This site on signal peptidase I from the Parcubacteria group poses a mixed chemical problem: exposed hydrophobic side chains on its strands lie among acidic and basic residues and polar loops. A binder has to cover the nonpolar surface without stranding the neighboring charges. Here the binder is a nanobody, numbered sequentially along its chain. All complexes are modeled, and every binding outcome is a prediction drawn from them rather than a measurement.

Target: MFFPIARFVVDGKSMQPTFQEGEHLLINKLLYKIKKPQKGDIIVLRDPRDKQRLLLKRVFEIQKDKLEVISDNIDGNDSRTFGPVNIESVVGKVFFRY

Starting nanobody: EVQLVESGGGLVQPGGSLRLSCAASDYTGSTYNAGWYRQAPGKGREFVAAIFGESDRHYADSVKGRFTISRDNSKNTVYLQMNSLRAEDTAVYYCAAVLRLRGLSYYWGQGTQVTVSS

Predicted structure:
């Protein structure tokens, strides 16, 4: 059975100052089953370089079946380094911090 | 060629105000991630304020309540309103924003000097 909500613990500094390391987030896994990601959404996605890792990024631009994602931390790794990502790699949208 | 251009710096007395502007002329893409950083002589770059996505605004603790970041989408311009200025606010202020030209990257302006002095 598909469970629509997941928990995510912020790992690293790539989304500072928006999120600090160790903060707890809730992820909506269902939303992108029924609508496309939008610019500015904060998402969890599988790392295109290591499928076992999850990344926390902001959607910058949407191009057909790919997304460009960016870290809020200017020094973070994101599509500046690894290019656009497949939309299928997105786990879901962050909707709550607790 | 597209560049970030800061303006609005200058000399002001303690308690005064300045409004900085950062414009990306001739740029038609999104400016969703933009912010202000500052560097005083002999110090490293310090985060001041940023606006991420549509409306996520963040401020350094040292400027909360005194500085306000805003964006005018019709002009592709980001502003920093600086009120109740103090001597420790003296620095070169840099705008940074994510722009998509040939690739995606953070771009920096050249900086504008803010000096708070009697």
């Amino acid at each position: 059975m598909f469970f629509p909500i997941a928990r995510f613990v912020v790992d690293g500094k790539s989304m500072q100052p928006t999120f600090q390391e160790g903060e707890h987030l809730l992820i909506n896994k269902l939303l992108y089953k029924i609508k496309k990601p939008q610019k500015g959404d904060i998402i969890v996605l599988r790392d295109p370089r290591d499928k076992q890792r999850l990344l926390l990024k902001r959607v910058f631009e949407i191009q057909k079946d790919k997304l460009e994602v960016i870290s809020d931390n200017i020094d973070g790794n994101d599509s500046r380094t690894f290019g656009p990502v497949n939309i299928e790699s997105v786990v879901g949208k962050v909707f709550f911090r607790y | 060629e597209v560049q970030l251009v800061e303006s609005g710096g200058g000399l002001v007395q303690p308690g005064g105000s300045l409004r900085l502007s950062c414009a990306a002329s001739d740029y038609t893409g999104s400016t969703y991630n933009a912010g202000w950083y500052r560097q005083a002589p002999g110090k490293g770059r310090e985060f001041v304020a940023a606006i991420f996505g549509e409306s996520d605004r963040h401020y350094a603790d040292s400027v909360k309540g005194r500085f306000t970041i805003s964006r005018d989408n019709s002009k592709n311009t980001v502003y920093l309103q600086m009120n109740s200025l103090r001597a420790e606010d003296t620095a070169v202020y840099y705008c940074a924003a994510v722009l998509r030209l040939r690739g995606l990257s953070y771009y920096w302006g050249q900086g504008t000097q803010v000096t708070v002095s009697s």

Each candidate is built on and compared with the running best, initially the starting nanobody. Substitutions always refer to the binder.

## Candidate 1: D56W+Y106D

D56 in CDR2 forms a salt bridge with target R58. Y106 in CDR3 rests on target I70, I74 and R80 and hydrogen-bonds to the backbone of S71 and D72. If D56W+Y106D is introduced, binding is predicted to weaken greatly. No reliable pose emerges. Losing either the charge pair or the ring could be responsible.

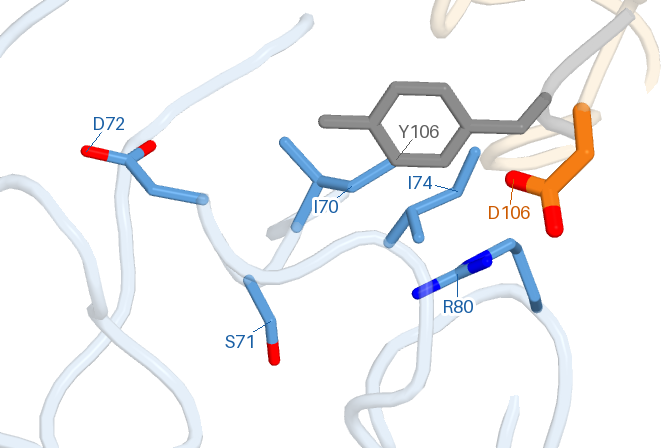
Y106D overlaid on the earlier pose near target I70, I74 and R80, with the old side chain gray, the new one orange and target residues blue. Each close-up shows one of several predicted models, with close polar atoms joined by dashes; a bond that most other predictions lack is treated as absent in the text.

## Candidate 2: Y32P+L99I

Y32 in CDR1 lies against target K39 and G40, while L99 in CDR3 has no stable contact. Predicted affinity for Y32P+L99I stays about the same, and the pair is not kept. P32 meets target K39 and F60, and I99 grazes F60. Binder N33 gains contacts with target I70 and S71 as Y106 loses them, so gains and losses may cancel.

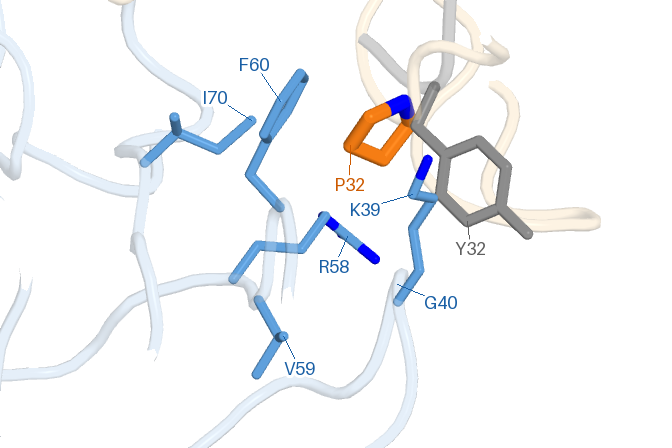
Y32P near target K39, G40 and F60.

## Candidate 3: Y27L

Y27 in CDR1 only brushes target F60. Relative to the running best, Y27L makes a much poorer predicted binder, with no dependable placement. So slight a contact does not explain this; the ring may instead support the loop's shape.

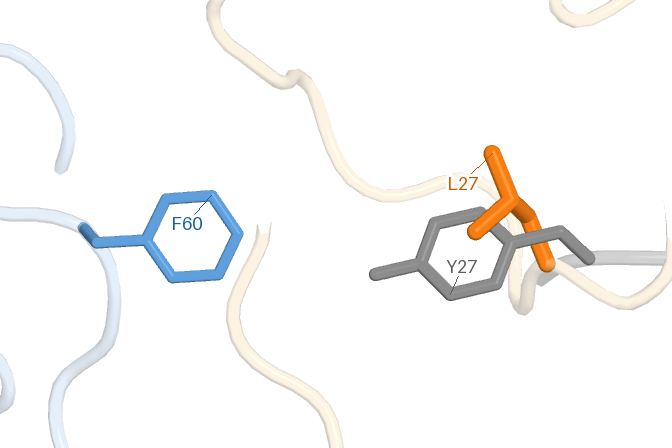
Y27L overlaid on the earlier pose near target F60.

## Candidate 4: Y27D+R100E

Y27 again is the residue at the edge of target F60, and R100 in CDR3 forms a salt bridge with target E68. If Y27D+R100E goes ahead, the running best is expected to remain by far the better binder. The model settles on no pose. E100 would face a like charge, but replacing Y27 is already costly alone, so repulsion is only one possible cause.

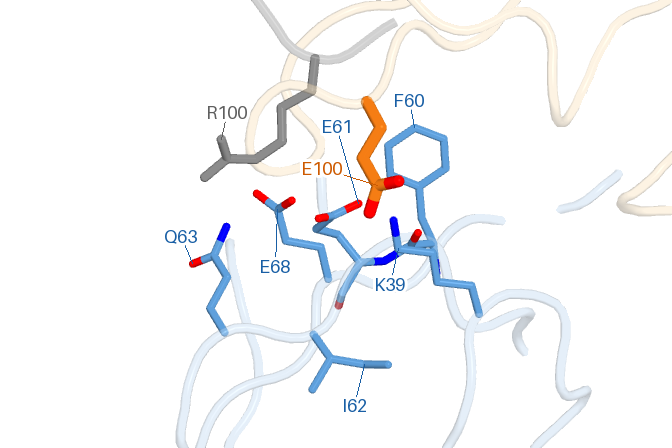
R100E overlaid on the earlier pose near target E61 and E68.

## Candidate 5: S30A

S30 in CDR1 hydrogen-bonds to target K39. Adding S30A should make predicted binding about the same, and serine is retained. A30 has no lasting contact, while binder R100 gains a salt bridge to target E61. The serine's bond appears dispensable or readily compensated.

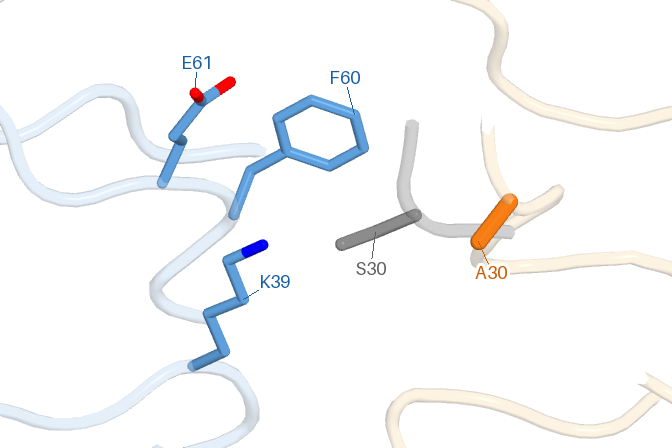
S30A near target K39, F60 and E61.

## Candidate 6: S105Y+Y106F

In CDR3, S105 grazes target R80, and Y106 spans target I70, I74 and R80 while bonding to the backbone. If S105Y+Y106F is introduced, modeled binding weakens sharply. No convincing complex forms, and added bulk at 105 cannot be separated from the missing hydroxyl at 106.

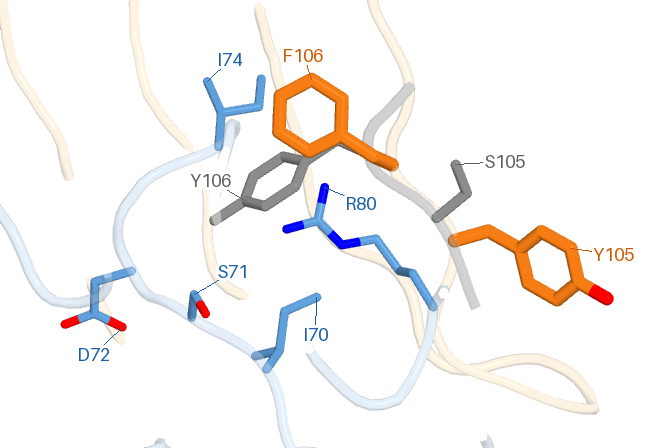
S105Y+Y106F overlaid on the earlier pose near target S71, D72 and R80.

## Candidate 7: L104Y

L104 in CDR3 sits on the hydrophobic pair F60 and I70 of the target. Predicted affinity for L104Y falls steeply, and the pose becomes uncertain. A longer, rigid ring with a polar tip probably fits poorly where leucine nestles.

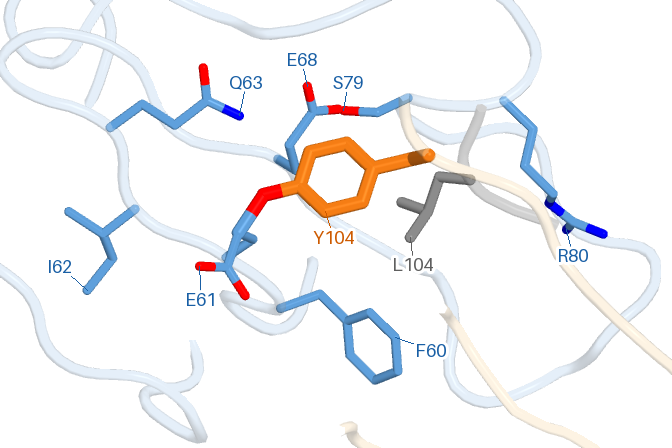
L104Y near target F60, E68 and R80.

## Candidate 8: F52S+D56T

In CDR2, F52 contacts target P17, R58 and D72, and D56 pairs with R58. Relative to the running best, F52S+D56T gives a far poorer predicted binder. It has no trustworthy pose, plausibly because aromatic packing and a countercharge disappear together around target R58.

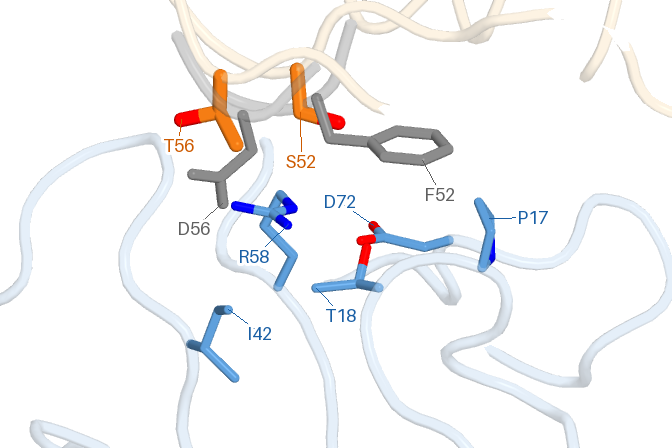
F52S+D56T near target P17, R58 and D72.

## Candidate 9: Y32D+Y106E

Y32 covers target K39 and G40, and Y106 covers target I70, I74 and R80. If Y32D+Y106E goes ahead, the running best is predicted to stay far ahead. No clear binding mode results. Despite the basic residues nearby, carboxylates seem unable to replace both rings, though either substitution could dominate.

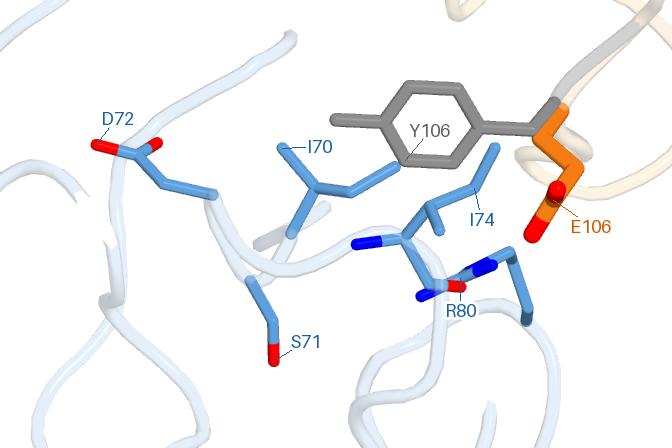
Y106E overlaid on the earlier pose near target I70, D72 and R80.

## Candidate 10: F52L

The ring of F52 lies against target P17, R58 and D72. Adding F52L should make predicted binding weaker. The placement is no longer secure, suggesting that hydrophobicity alone is insufficient and that a broad, flat face suits this spot.

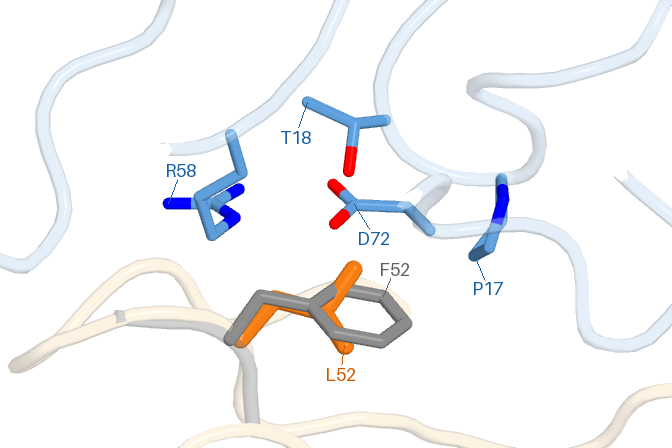
F52L near target P17, R58 and D72.

## Candidate 11: L99M+R100K

L99 has no persistent target contact, and R100 pairs with target E68. If L99M+R100K is introduced, binding is predicted to improve, and this becomes the running best. K100 bridges both E61 and E68 of the target and lies along F60, while M99 stays out of contact. Lysine's flexible chain may serve the hydrophobic ring and both acids at once, although an indirect contribution from M99 is possible.

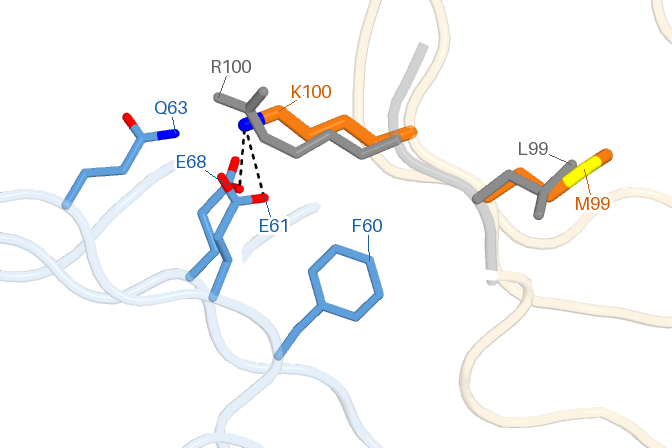
L99M+R100K near target F60, E61 and E68.

## Candidate 12: L104K+Y106K

L104 now touches target F60, I70, S79 and R80, and Y106 retains its packing and backbone bonds. Predicted affinity for L104K+Y106K goes down. The pose shifts: K104 leaves the target, and K106 touches target I74 and pairs with D75. Binder V98 and K100 lose target F60 as L101 moves onto it. The new salt bridge apparently cannot repay the disrupted packing.

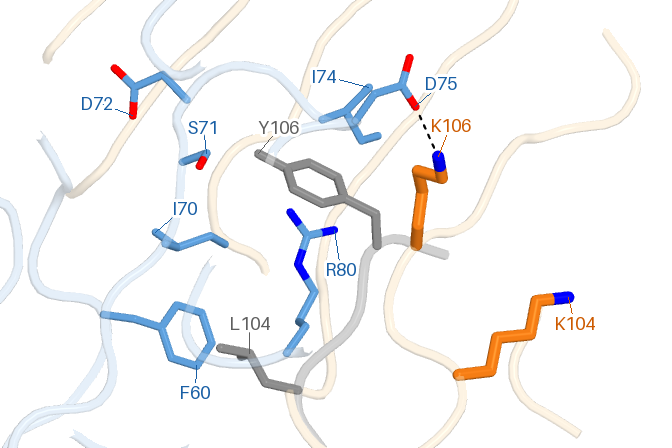
L104K+Y106K near target F60, I70, I74 and D75.

## Candidate 13: D56M

D56 supplies the countercharge to target R58. Relative to the running best, D56M makes a much poorer predicted binder, lacking a reliable pose. This single substitution points to the salt bridge as an anchor that a neutral side chain cannot replace.

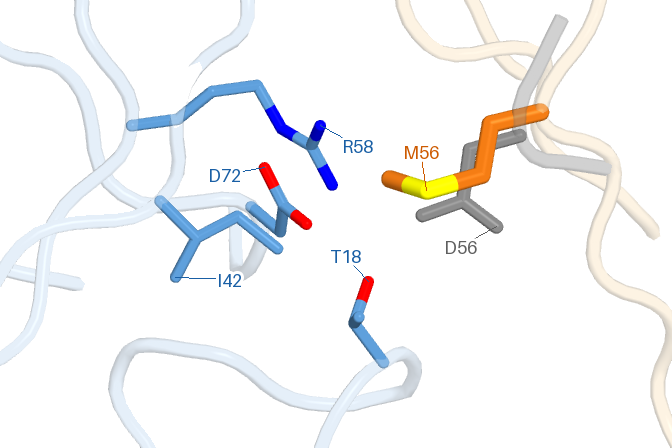
D56M overlaid on the earlier pose near target I42 and R58.

## Candidate 14: F52Y+Y106W

F52 rests on target P17 and D72; Y106 contacts target I70, I74, R80 and the S71 and D72 backbone. If F52Y+Y106W goes ahead, the running best is expected to be roughly matched, so it stays. Y52 adds contact with target R58 and a hydrogen bond to the D72 backbone. W106 keeps target I74 and R80 but loses I70 and the backbone bonds. Both positions remain aromatic, and one's gain may offset the other's loss.

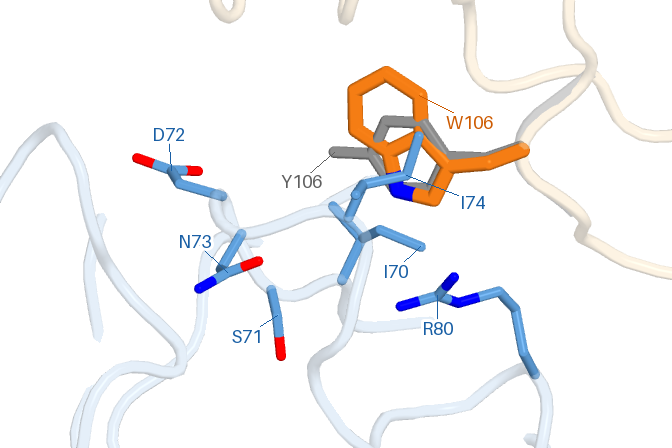
Y106W near target I70, I74 and R80.

## Candidate 15: Y32Q+V98A

Y32 touches target K39, G40 and F60 and bonds to the G40 backbone, while V98 in CDR3 sits on target F60 and I70. Adding Y32Q+V98A should make predicted binding tighter, and both are carried forward. Q32 bonds to the backbone of target G40 and V59 and still touches F60; A98 keeps both of valine's partners. An amide suits exposed backbone, and alanine may ease the fit, but neither effect is isolated.

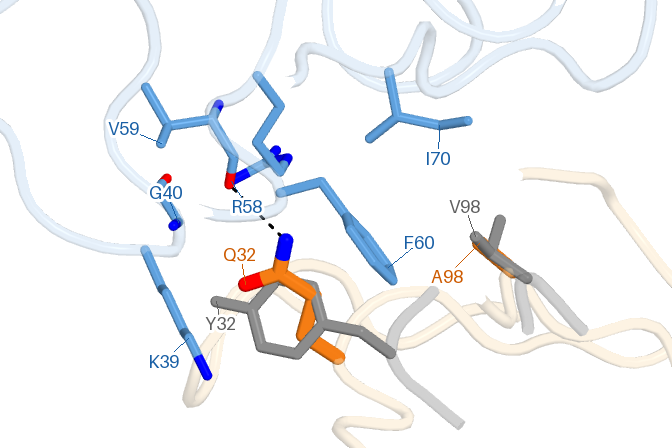
Y32Q+V98A near target G40, V59, F60 and I70.

## Candidate 16: F52L+L104I

F52 contacts target P17, R58 and D72, and L104 contacts target F60, I70 and R80. If F52L+L104I is introduced, computed binding weakens. I104 keeps leucine's partners and adds target S79, but L52 loses target R58, and binder H58 loses its hydrogen bond to target T18. Since F52L is also unfavorable alone, it is the likelier cause.

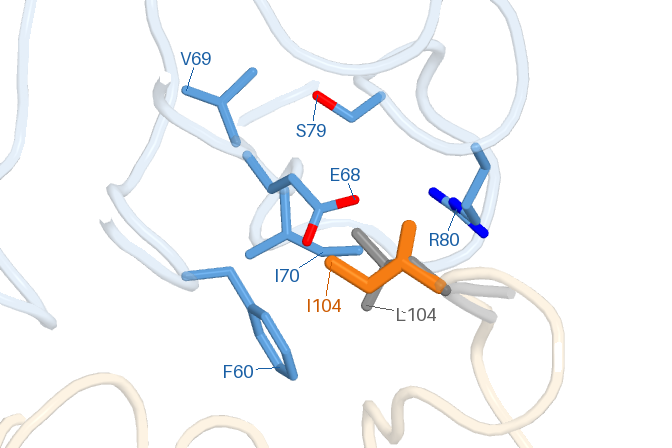
L104I near target F60, I70, S79 and R80.

## Candidate 17: R57I

R57 in CDR2 makes no sustained contact with the target. Predicted affinity for R57I goes up, making it the running best. I57 is also out of contact, and some interactions lapse, including binder F52 with target R58 and binder H58's bond to target T18. The contacts do not account for the gain; an effect on loop conformation is conceivable.

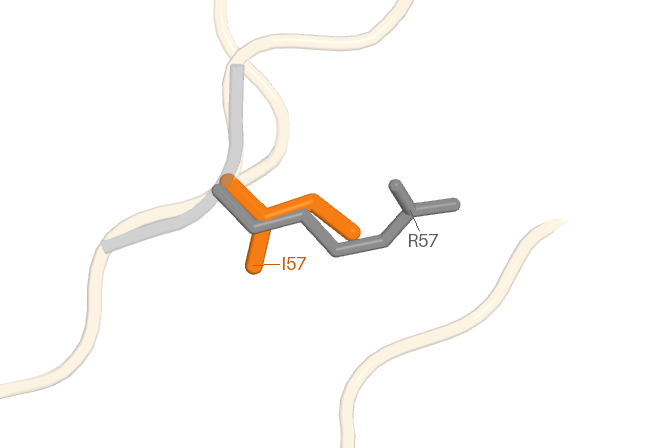
R57I, with no target residue close enough to be drawn.

## The final design

The overall best carries Y32Q+R57I+V98A+L99M+R100K. It is predicted to bind far better than the starting nanobody, with a confidently modeled interface.

Final nanobody: EVQLVESGGGLVQPGGSLRLSCAASDYTGSTQNAGWYRQAPGKGREFVAAIFGESDIHYADSVKGRFTISRDNSKNTVYLQMNSLRAEDTAVYYCAAAMKLRGLSYYWGQGTQVTVSS

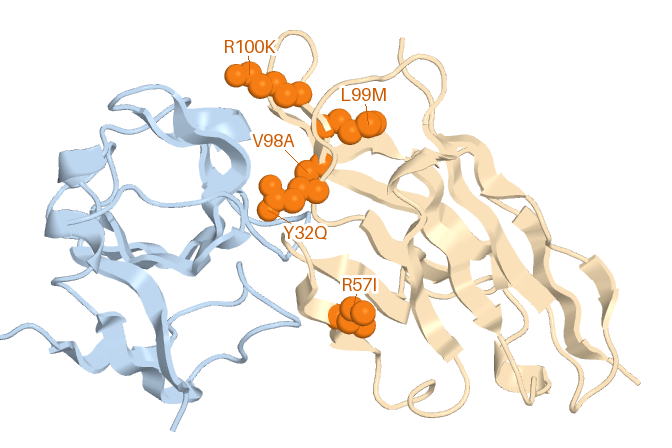
The final complex, with the target pale blue, the binder pale orange and side chains that differ from the start as orange spheres.

The predictions favor compact aliphatic cover for target F60 and I70, supplied by binder A98 and L104, with K100 reaching the adjacent target acids E61 and E68. They favor an aromatic residue at binder 106 over target I74 and R80, another at 52 against target P17, and an aspartate at 56 opposite target R58. At binder 32, glutamine offers hydrogen bonds to the target backbone, at F60 in the final model. Framework residues complete the interface: binder F47 meets target P17, Y37 and W108 meet target I74, and R45 pairs with target D75.

The predictions argue against neutralizing binder D56, shrinking F52, placing tyrosine at 104 or replacing Y27, despite its slight contact. Charges at 104 or 106 and an acid at 100 also fare poorly, though only paired substitutions test them.